Student: The target is a ParB/Sulfiredoxin domain-containing protein from Burkholderiaceae, possibly just one domain of it, and the binder is a 69-residue minibinder.

Target: MYFYMKFAAGNETFGDEWYRFEAMEDLPPCLKHDYPTRDIEFRVPPICRDFQLVTIDLQSALDTMPPSERLHLNPARWSRVRRDLSEGWCYTPYMGVEQGKATLTDGRHRIVAMMKFLQLEHATFSVPPKHVETVRAQLKTR

Starting binder: MTERELRDLLRNASDEEVFRAAGRAVKRYNLSNPADRAAYETIKRLLFEKYGDQFDDALSAVRIALSMV

Where do they meet?

Tutor: The site spans a target loop from Pro45 to Phe51, strands carrying Tyr94, Thr105 and Asp106, and helices bearing Arg77, Arg80, His109 and Arg110. Every structure and binding effect we discuss is a computational prediction, not a measurement.

Student: Each trial mutates the baseline, the best binder so far. The first puts aspartate in place of Phe19, which rests against the target's Ile47 from the binder's second helix. What happens?

Tutor: Predicted affinity decreases sharply, and no reliable pose emerges. A small, charged side chain is probably a poor substitute for a greasy ring beside isoleucine.

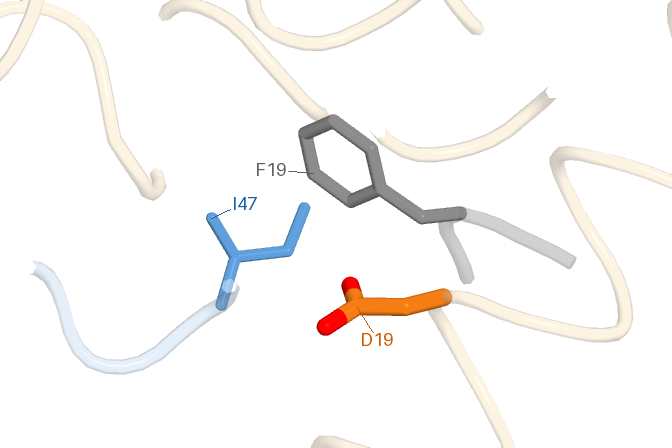
Aspartate in place of Phe19 near Ile47, with the old side chain gray, the new one orange and the target blue. Throughout, dashed lines are the polar contacts of just the one model drawn; a bond that most other predictions lack is treated as absent in the text.

Student: Glu16, on the same helix, lies near a like charge, the target's Asp50. What about lysine in place of Glu16?

Tutor: Computed binding stays about level, so the baseline keeps glutamate. Lysine does form a salt bridge with Asp50, but competition from water may leave that pairing worth little.

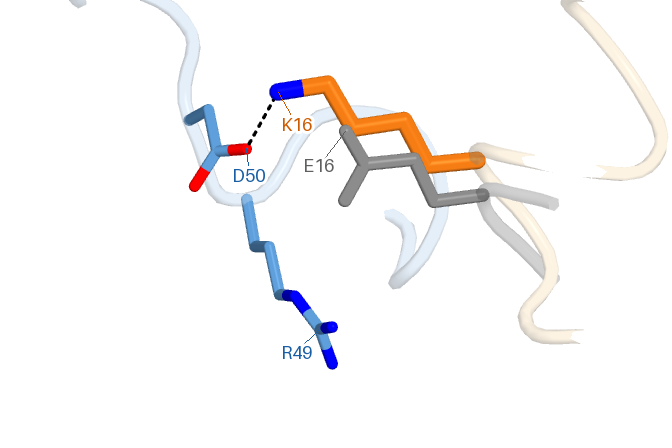
Lysine in place of Glu16, with the target's Arg49 and Asp50.

Student: And tyrosine in place of Gln54, which touches the target's Pro45 from the third helix?

Tutor: That is expected to help greatly, and it becomes the baseline. Tyrosine keeps Pro45 and also reaches the target's Pro46 and Tyr91. Aromatic rings stack well against prolines, so broader nonpolar contact is the likely reason.

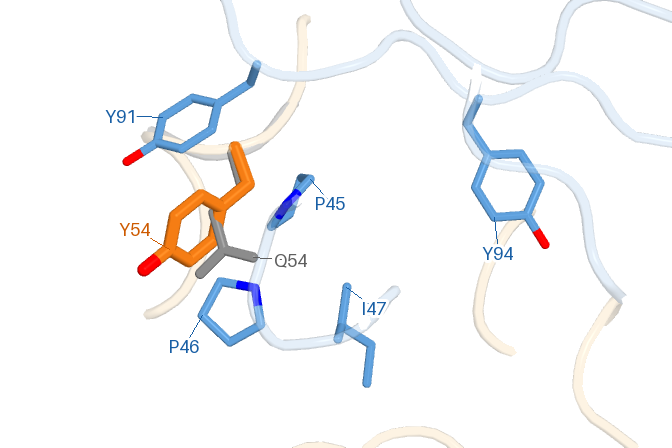
Tyrosine in place of Gln54, with the target's Pro45, Pro46, Ile47, Tyr91 and Tyr94.

Student: Next is isoleucine in place of both Asp15 and Asp57. Asp15 grazes the target's Pro46 and Ile47, while Asp57, in a loop, touches Trp18 and forms a salt bridge with Arg108.

Tutor: This variant is predicted to bind far worse, with no dependable placement, and is dropped. Losing the salt bridge could contribute, as could disturbing the loop, but the effects of the two mutations can't be separated.

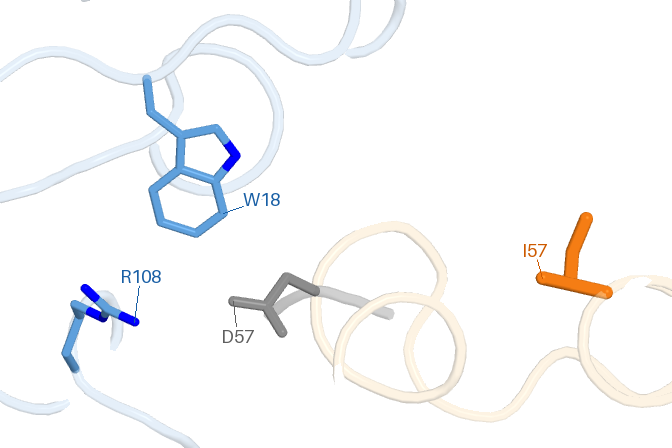
Isoleucine in place of Asp57, with the target's Trp18 and Arg108.

Student: What about tyrosine in place of Phe19, with methionine in place of Tyr54? The old rings cover the target's Ile47 and its Pro45, Pro46 and Tyr91, respectively.

Tutor: Computed binding goes down a long way, so both old residues stay. Tyr19 still meets Ile47, but Met54 retains only Pro45, and the binder's Arg63 loses a hydrogen bond to the target's Thr105 backbone. Reduced packing at 54 is a plausible cause, though the added hydroxyl at 19 could also cost something.

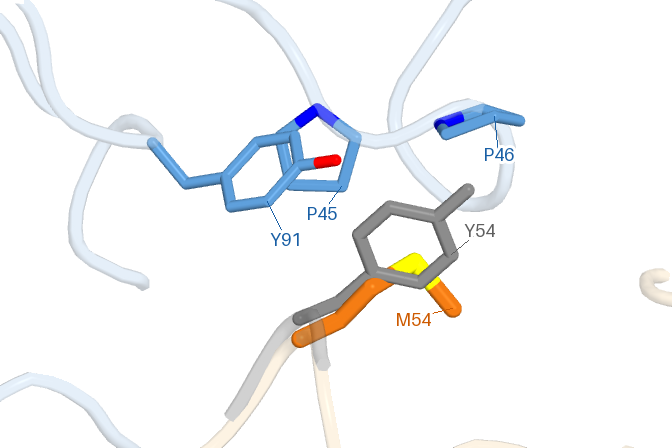
Methionine in place of Tyr54, with the target's Pro45, Pro46 and Tyr91.

Student: Suppose we put proline in place of Tyr54 and tryptophan in place of Phe55. Tyr54 has those same partners, and Phe55, in the loop, leans on the target's Asp106 and hydrogen-bonds to Arg80 through its backbone.

Tutor: The pair is expected to hurt and isn't kept. Pro54 holds Pro45 and Tyr91 and adds a backbone hydrogen bond to the target's Arg110, but gives up Pro46. Trp55 stays on Asp106 without the Arg80 bond. Neighboring hydrogen bonds shift too, suggesting that this stretch settles into a poorer fit.

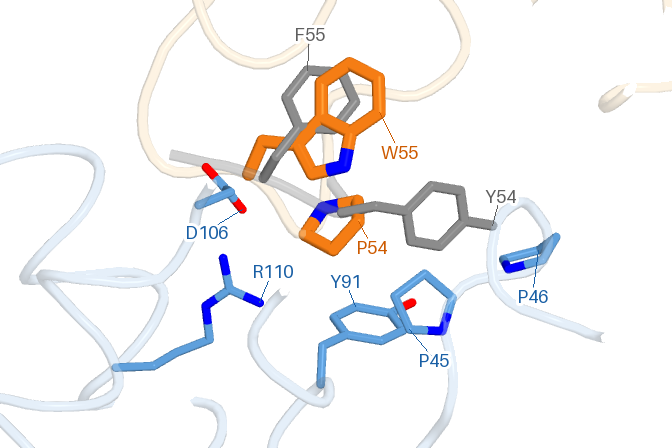
Proline in place of Tyr54 and tryptophan in place of Phe55, with the target's Pro45, Pro46, Tyr91, Asp106 and Arg110.

Student: In the fourth helix, Ser67 hydrogen-bonds to the target's Tyr94 and, through its backbone, to Lys130. How does asparagine in place of Ser67 fare?

Tutor: Predicted affinity is essentially unchanged, and serine stays for now. Asparagine bonds instead to the target's Val97 backbone and His131, apparently an even trade.

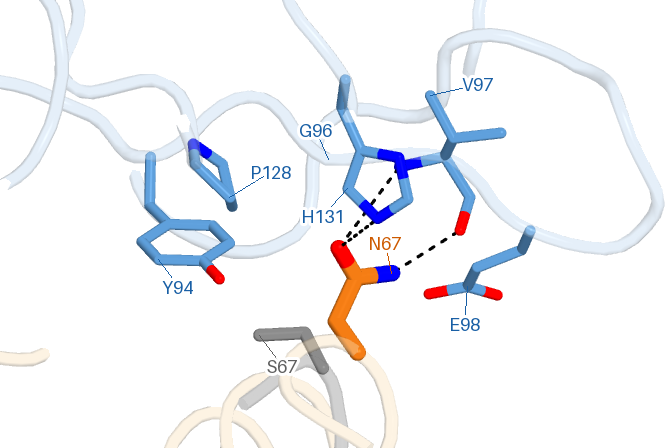
Asparagine in place of Ser67, with the target's Tyr94, Val97 and His131.

Student: What does histidine in place of Tyr54 do, against the target's Pro45, Pro46 and Tyr91?

Tutor: It is predicted to bind worse, so tyrosine remains. Histidine touches the same residues, so the contacts alone don't explain the drop. Perhaps its smaller, more polar ring buries less nonpolar surface.

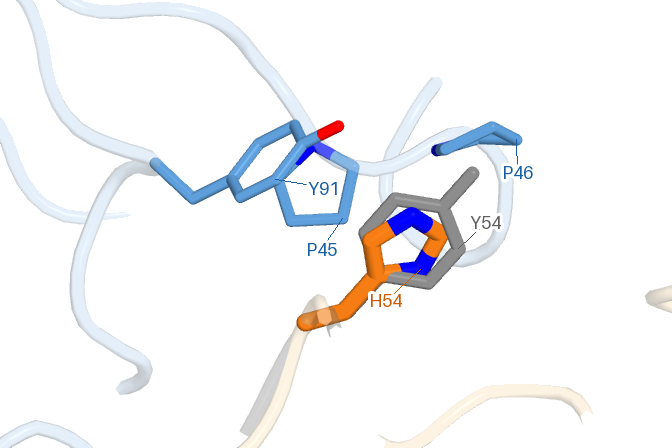
Histidine in place of Tyr54, with the target's Pro45, Pro46 and Tyr91.

Student: Now tryptophan in place of Asp56. This loop residue forms a salt bridge with the target's Arg110 and hydrogen-bonds to Arg77, Asp106, Arg108 and His109, although Asp106 shares its charge.

Tutor: Computed binding goes down steeply, and the baseline stands. Tryptophan lies against the target's Arg77 and Arg80, keeping only the backbone bond to Arg77, while the binder's Phe48, Phe55 and Asp57 lose packing. A compact carboxylate seems suited to this nest of positive charges and backbone NH groups, which a bulky ring can't satisfy.

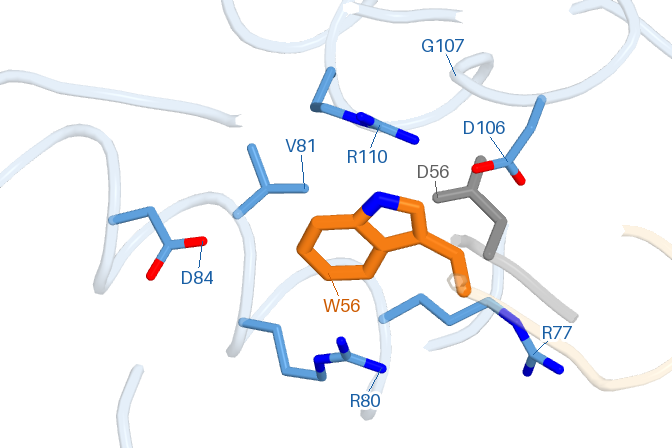
Tryptophan in place of Asp56, with the target's Arg77, Arg80, Asp106, Gly107 and Arg110.

Student: And asparagine in place of both Ser60 and Ser67? Ser60, also in the fourth helix, hydrogen-bonds to the target's Asp106 and Thr105 backbone, and Ser67 to Tyr94 and Lys130.

Tutor: Predicted affinity increases, and both mutations enter the baseline. Asn60 keeps the Asp106 contacts. Asn67 packs against the target's Tyr94 and Gly96 and bonds to Val97, Lys130 and His131. Since Asn67 alone makes little predicted difference, the gain may come from Asn60 or from the combination. It comes even though the binder's Asp57 loses its salt bridge to the target's Arg108.

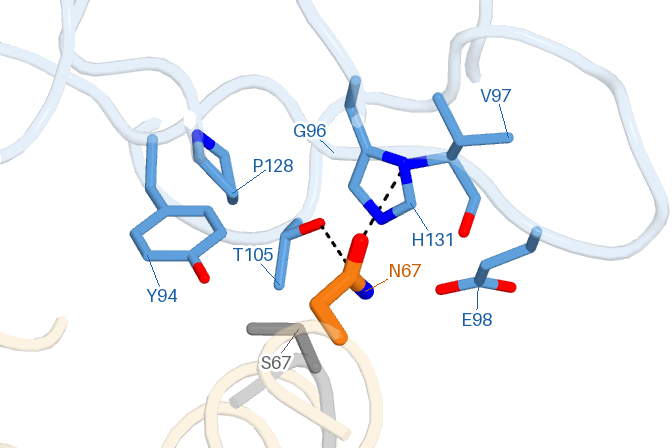
Asparagine in place of Ser67, with the target's Tyr94, Gly96, Val97 and His131.

Student: Between those positions, Ile64 contacts the target's Ile47, Tyr94 and Thr105. What about phenylalanine in place of Ile64?

Tutor: The design is predicted to bind better, making it the new baseline. The ring keeps those partners and extends to the target's Cys48 and Phe51, probably filling a hydrophobic hollow more completely. The binder's Tyr54 and Phe55 also gain contacts with the target's Tyr94.

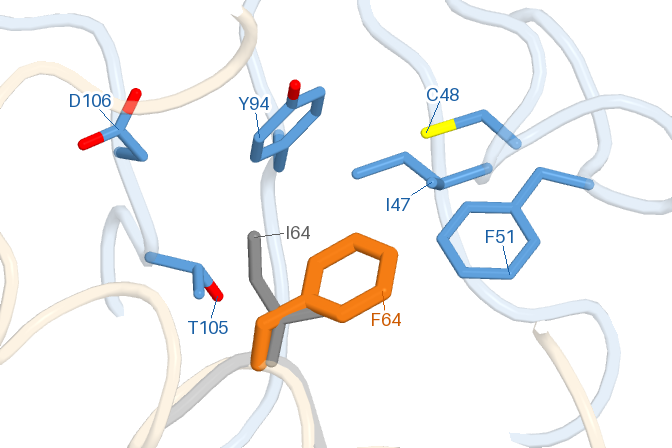
Phenylalanine in place of Ile64, with the target's Ile47, Cys48, Phe51, Tyr94 and Thr105.

Student: Then comes tryptophan in place of Glu16, near the target's Asp50, with aspartate in place of Phe64, in that hollow.

Tutor: Together they are expected to hurt badly and are discarded. The model can't place this binder with confidence. A charge among nonpolar residues at 64 is the natural suspect, but tryptophan may share the blame.

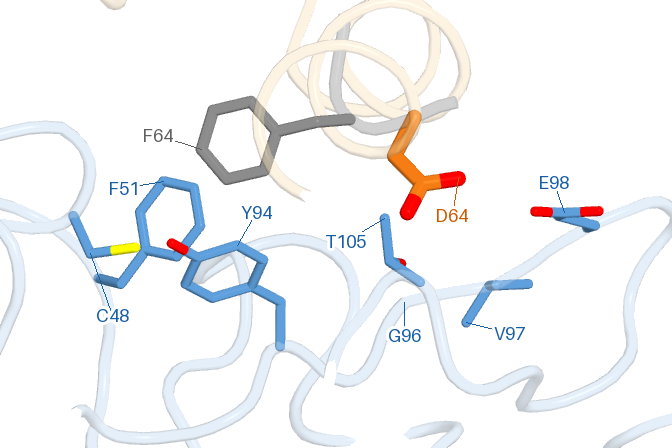
Aspartate in place of Phe64, with the target's Cys48, Phe51, Tyr94 and Thr105.

Student: Tyr54 now touches the target's Pro45, Pro46, Ile47 and Tyr91, with a backbone hydrogen bond to Tyr94. What follows from asparagine in place of Tyr54?

Tutor: There is a large decrease in predicted affinity, and the pose becomes uncertain, so tyrosine stays. A short amide presumably can't span this patch, consistent with tyrosine's computed advantage over glutamine and histidine.

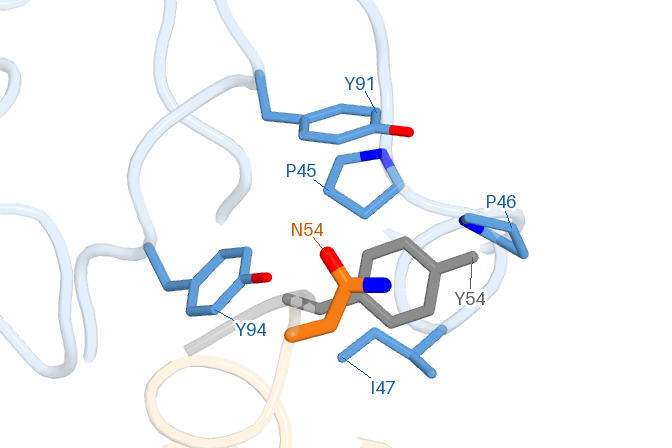
Asparagine in place of Tyr54, with the target's Pro45, Pro46, Ile47, Tyr91 and Tyr94.

Student: How about tyrosine in place of both Phe64 and Met68? Phe64 occupies the hollow, and Met68, a helical turn later, rests on the target's Phe51.

Tutor: Computed binding goes down, and neither is carried forward. Both tyrosines hydrogen-bond to the target's Ile47 backbone, but Tyr64 loses Thr105, and the binder's Asn67 loses its backbone bond to the target's His131. The new bonds may not repay the cost of crowding or of taking hydroxyls out of water.

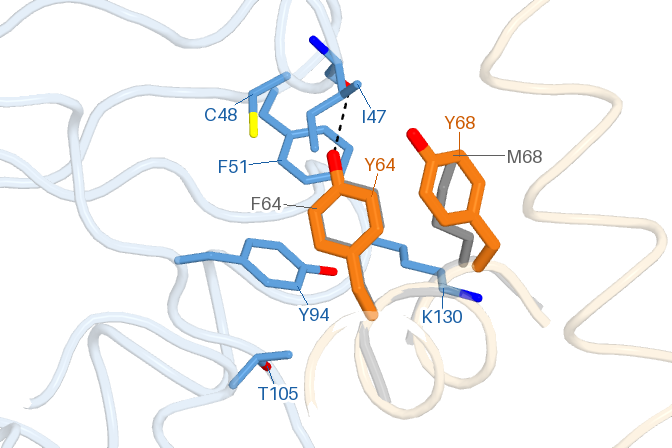
Tyrosine in place of Phe64 and Met68, with the target's Ile47, Cys48, Phe51, Tyr94, Thr105 and Lys130.

Student: And proline in place of Gly52, in the third helix, which only brushes the target's Arg80?

Tutor: It is expected to make no real difference, so glycine stays. Pro52 gains a backbone hydrogen bond to Arg80, while the binder's Asp53 swaps its own for a salt bridge. The arginine seems simply to be held another way.

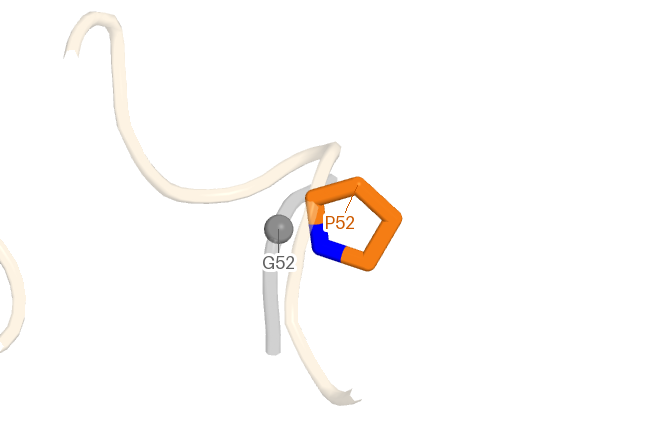
Proline in place of Gly52, with no target residue close enough to be drawn.

Student: What about methionine in place of Phe64, with tyrosine in place of Asn67? Phe64 fills the hollow, and Asn67 sits against the target's Gly96, bonding to Val97 and His131.

Tutor: The result is predicted to bind much worse and has no trustworthy pose, so it is set aside. Methionine may fill the hollow less well, or tyrosine may be too bulky beside Gly96.

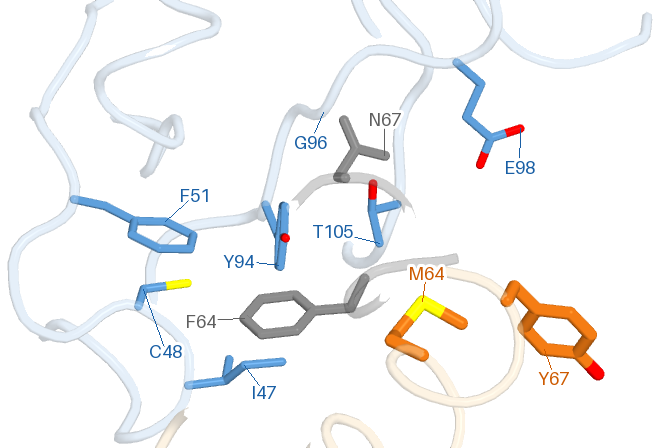
Methionine in place of Phe64 and tyrosine in place of Asn67, with the target's Ile47, Phe51, Tyr94 and Gly96.

Student: Which design is best overall?

Tutor: The one with tyrosine in place of Gln54, asparagine in place of Ser60 and Ser67, and phenylalanine in place of Ile64. It is predicted to bind far better than the starting binder, with a confidently modelled interface.

Final binder: MTERELRDLLRNASDEEVFRAAGRAVKRYNLSNPADRAAYETIKRLLFEKYGDYFDDALNAVRFALNMV

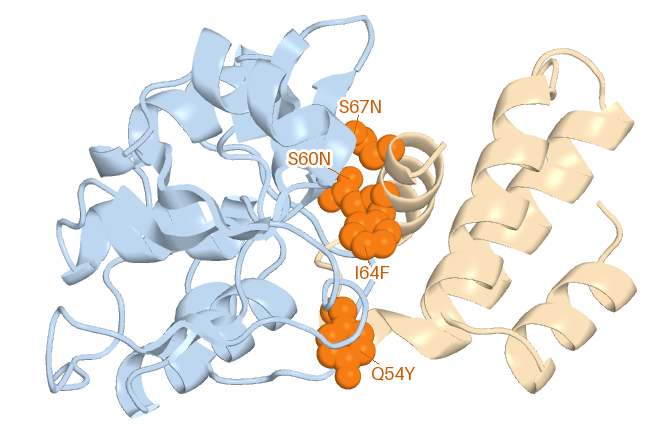
The whole final complex, with the target pale blue, the binder pale orange and the side chains that differ from the start as orange spheres.

Student: So what does this target want from a binder?

Tutor: The predictions favor aromatic rings around the target's Ile47: phenylalanine at binder position 19, tyrosine at 54 across Pro45, Pro46 and Tyr91, and phenylalanine at 64 reaching Cys48, Phe51 and Tyr94. They also favor aspartate at 56, facing the target's His109 and Arg110, and asparagines together at 60 and 67, bonding near Asp106 and His131.

They argue against aspartate at 19, smaller polar residues at 54 and a bulky ring at 56. Replacing Phe64 also looks risky, though that evidence comes only from paired mutations. An extra salt bridge from 16 or 53 brings no clear computed gain, so nonpolar fit around an intact polar network appears to matter more than adding bonds.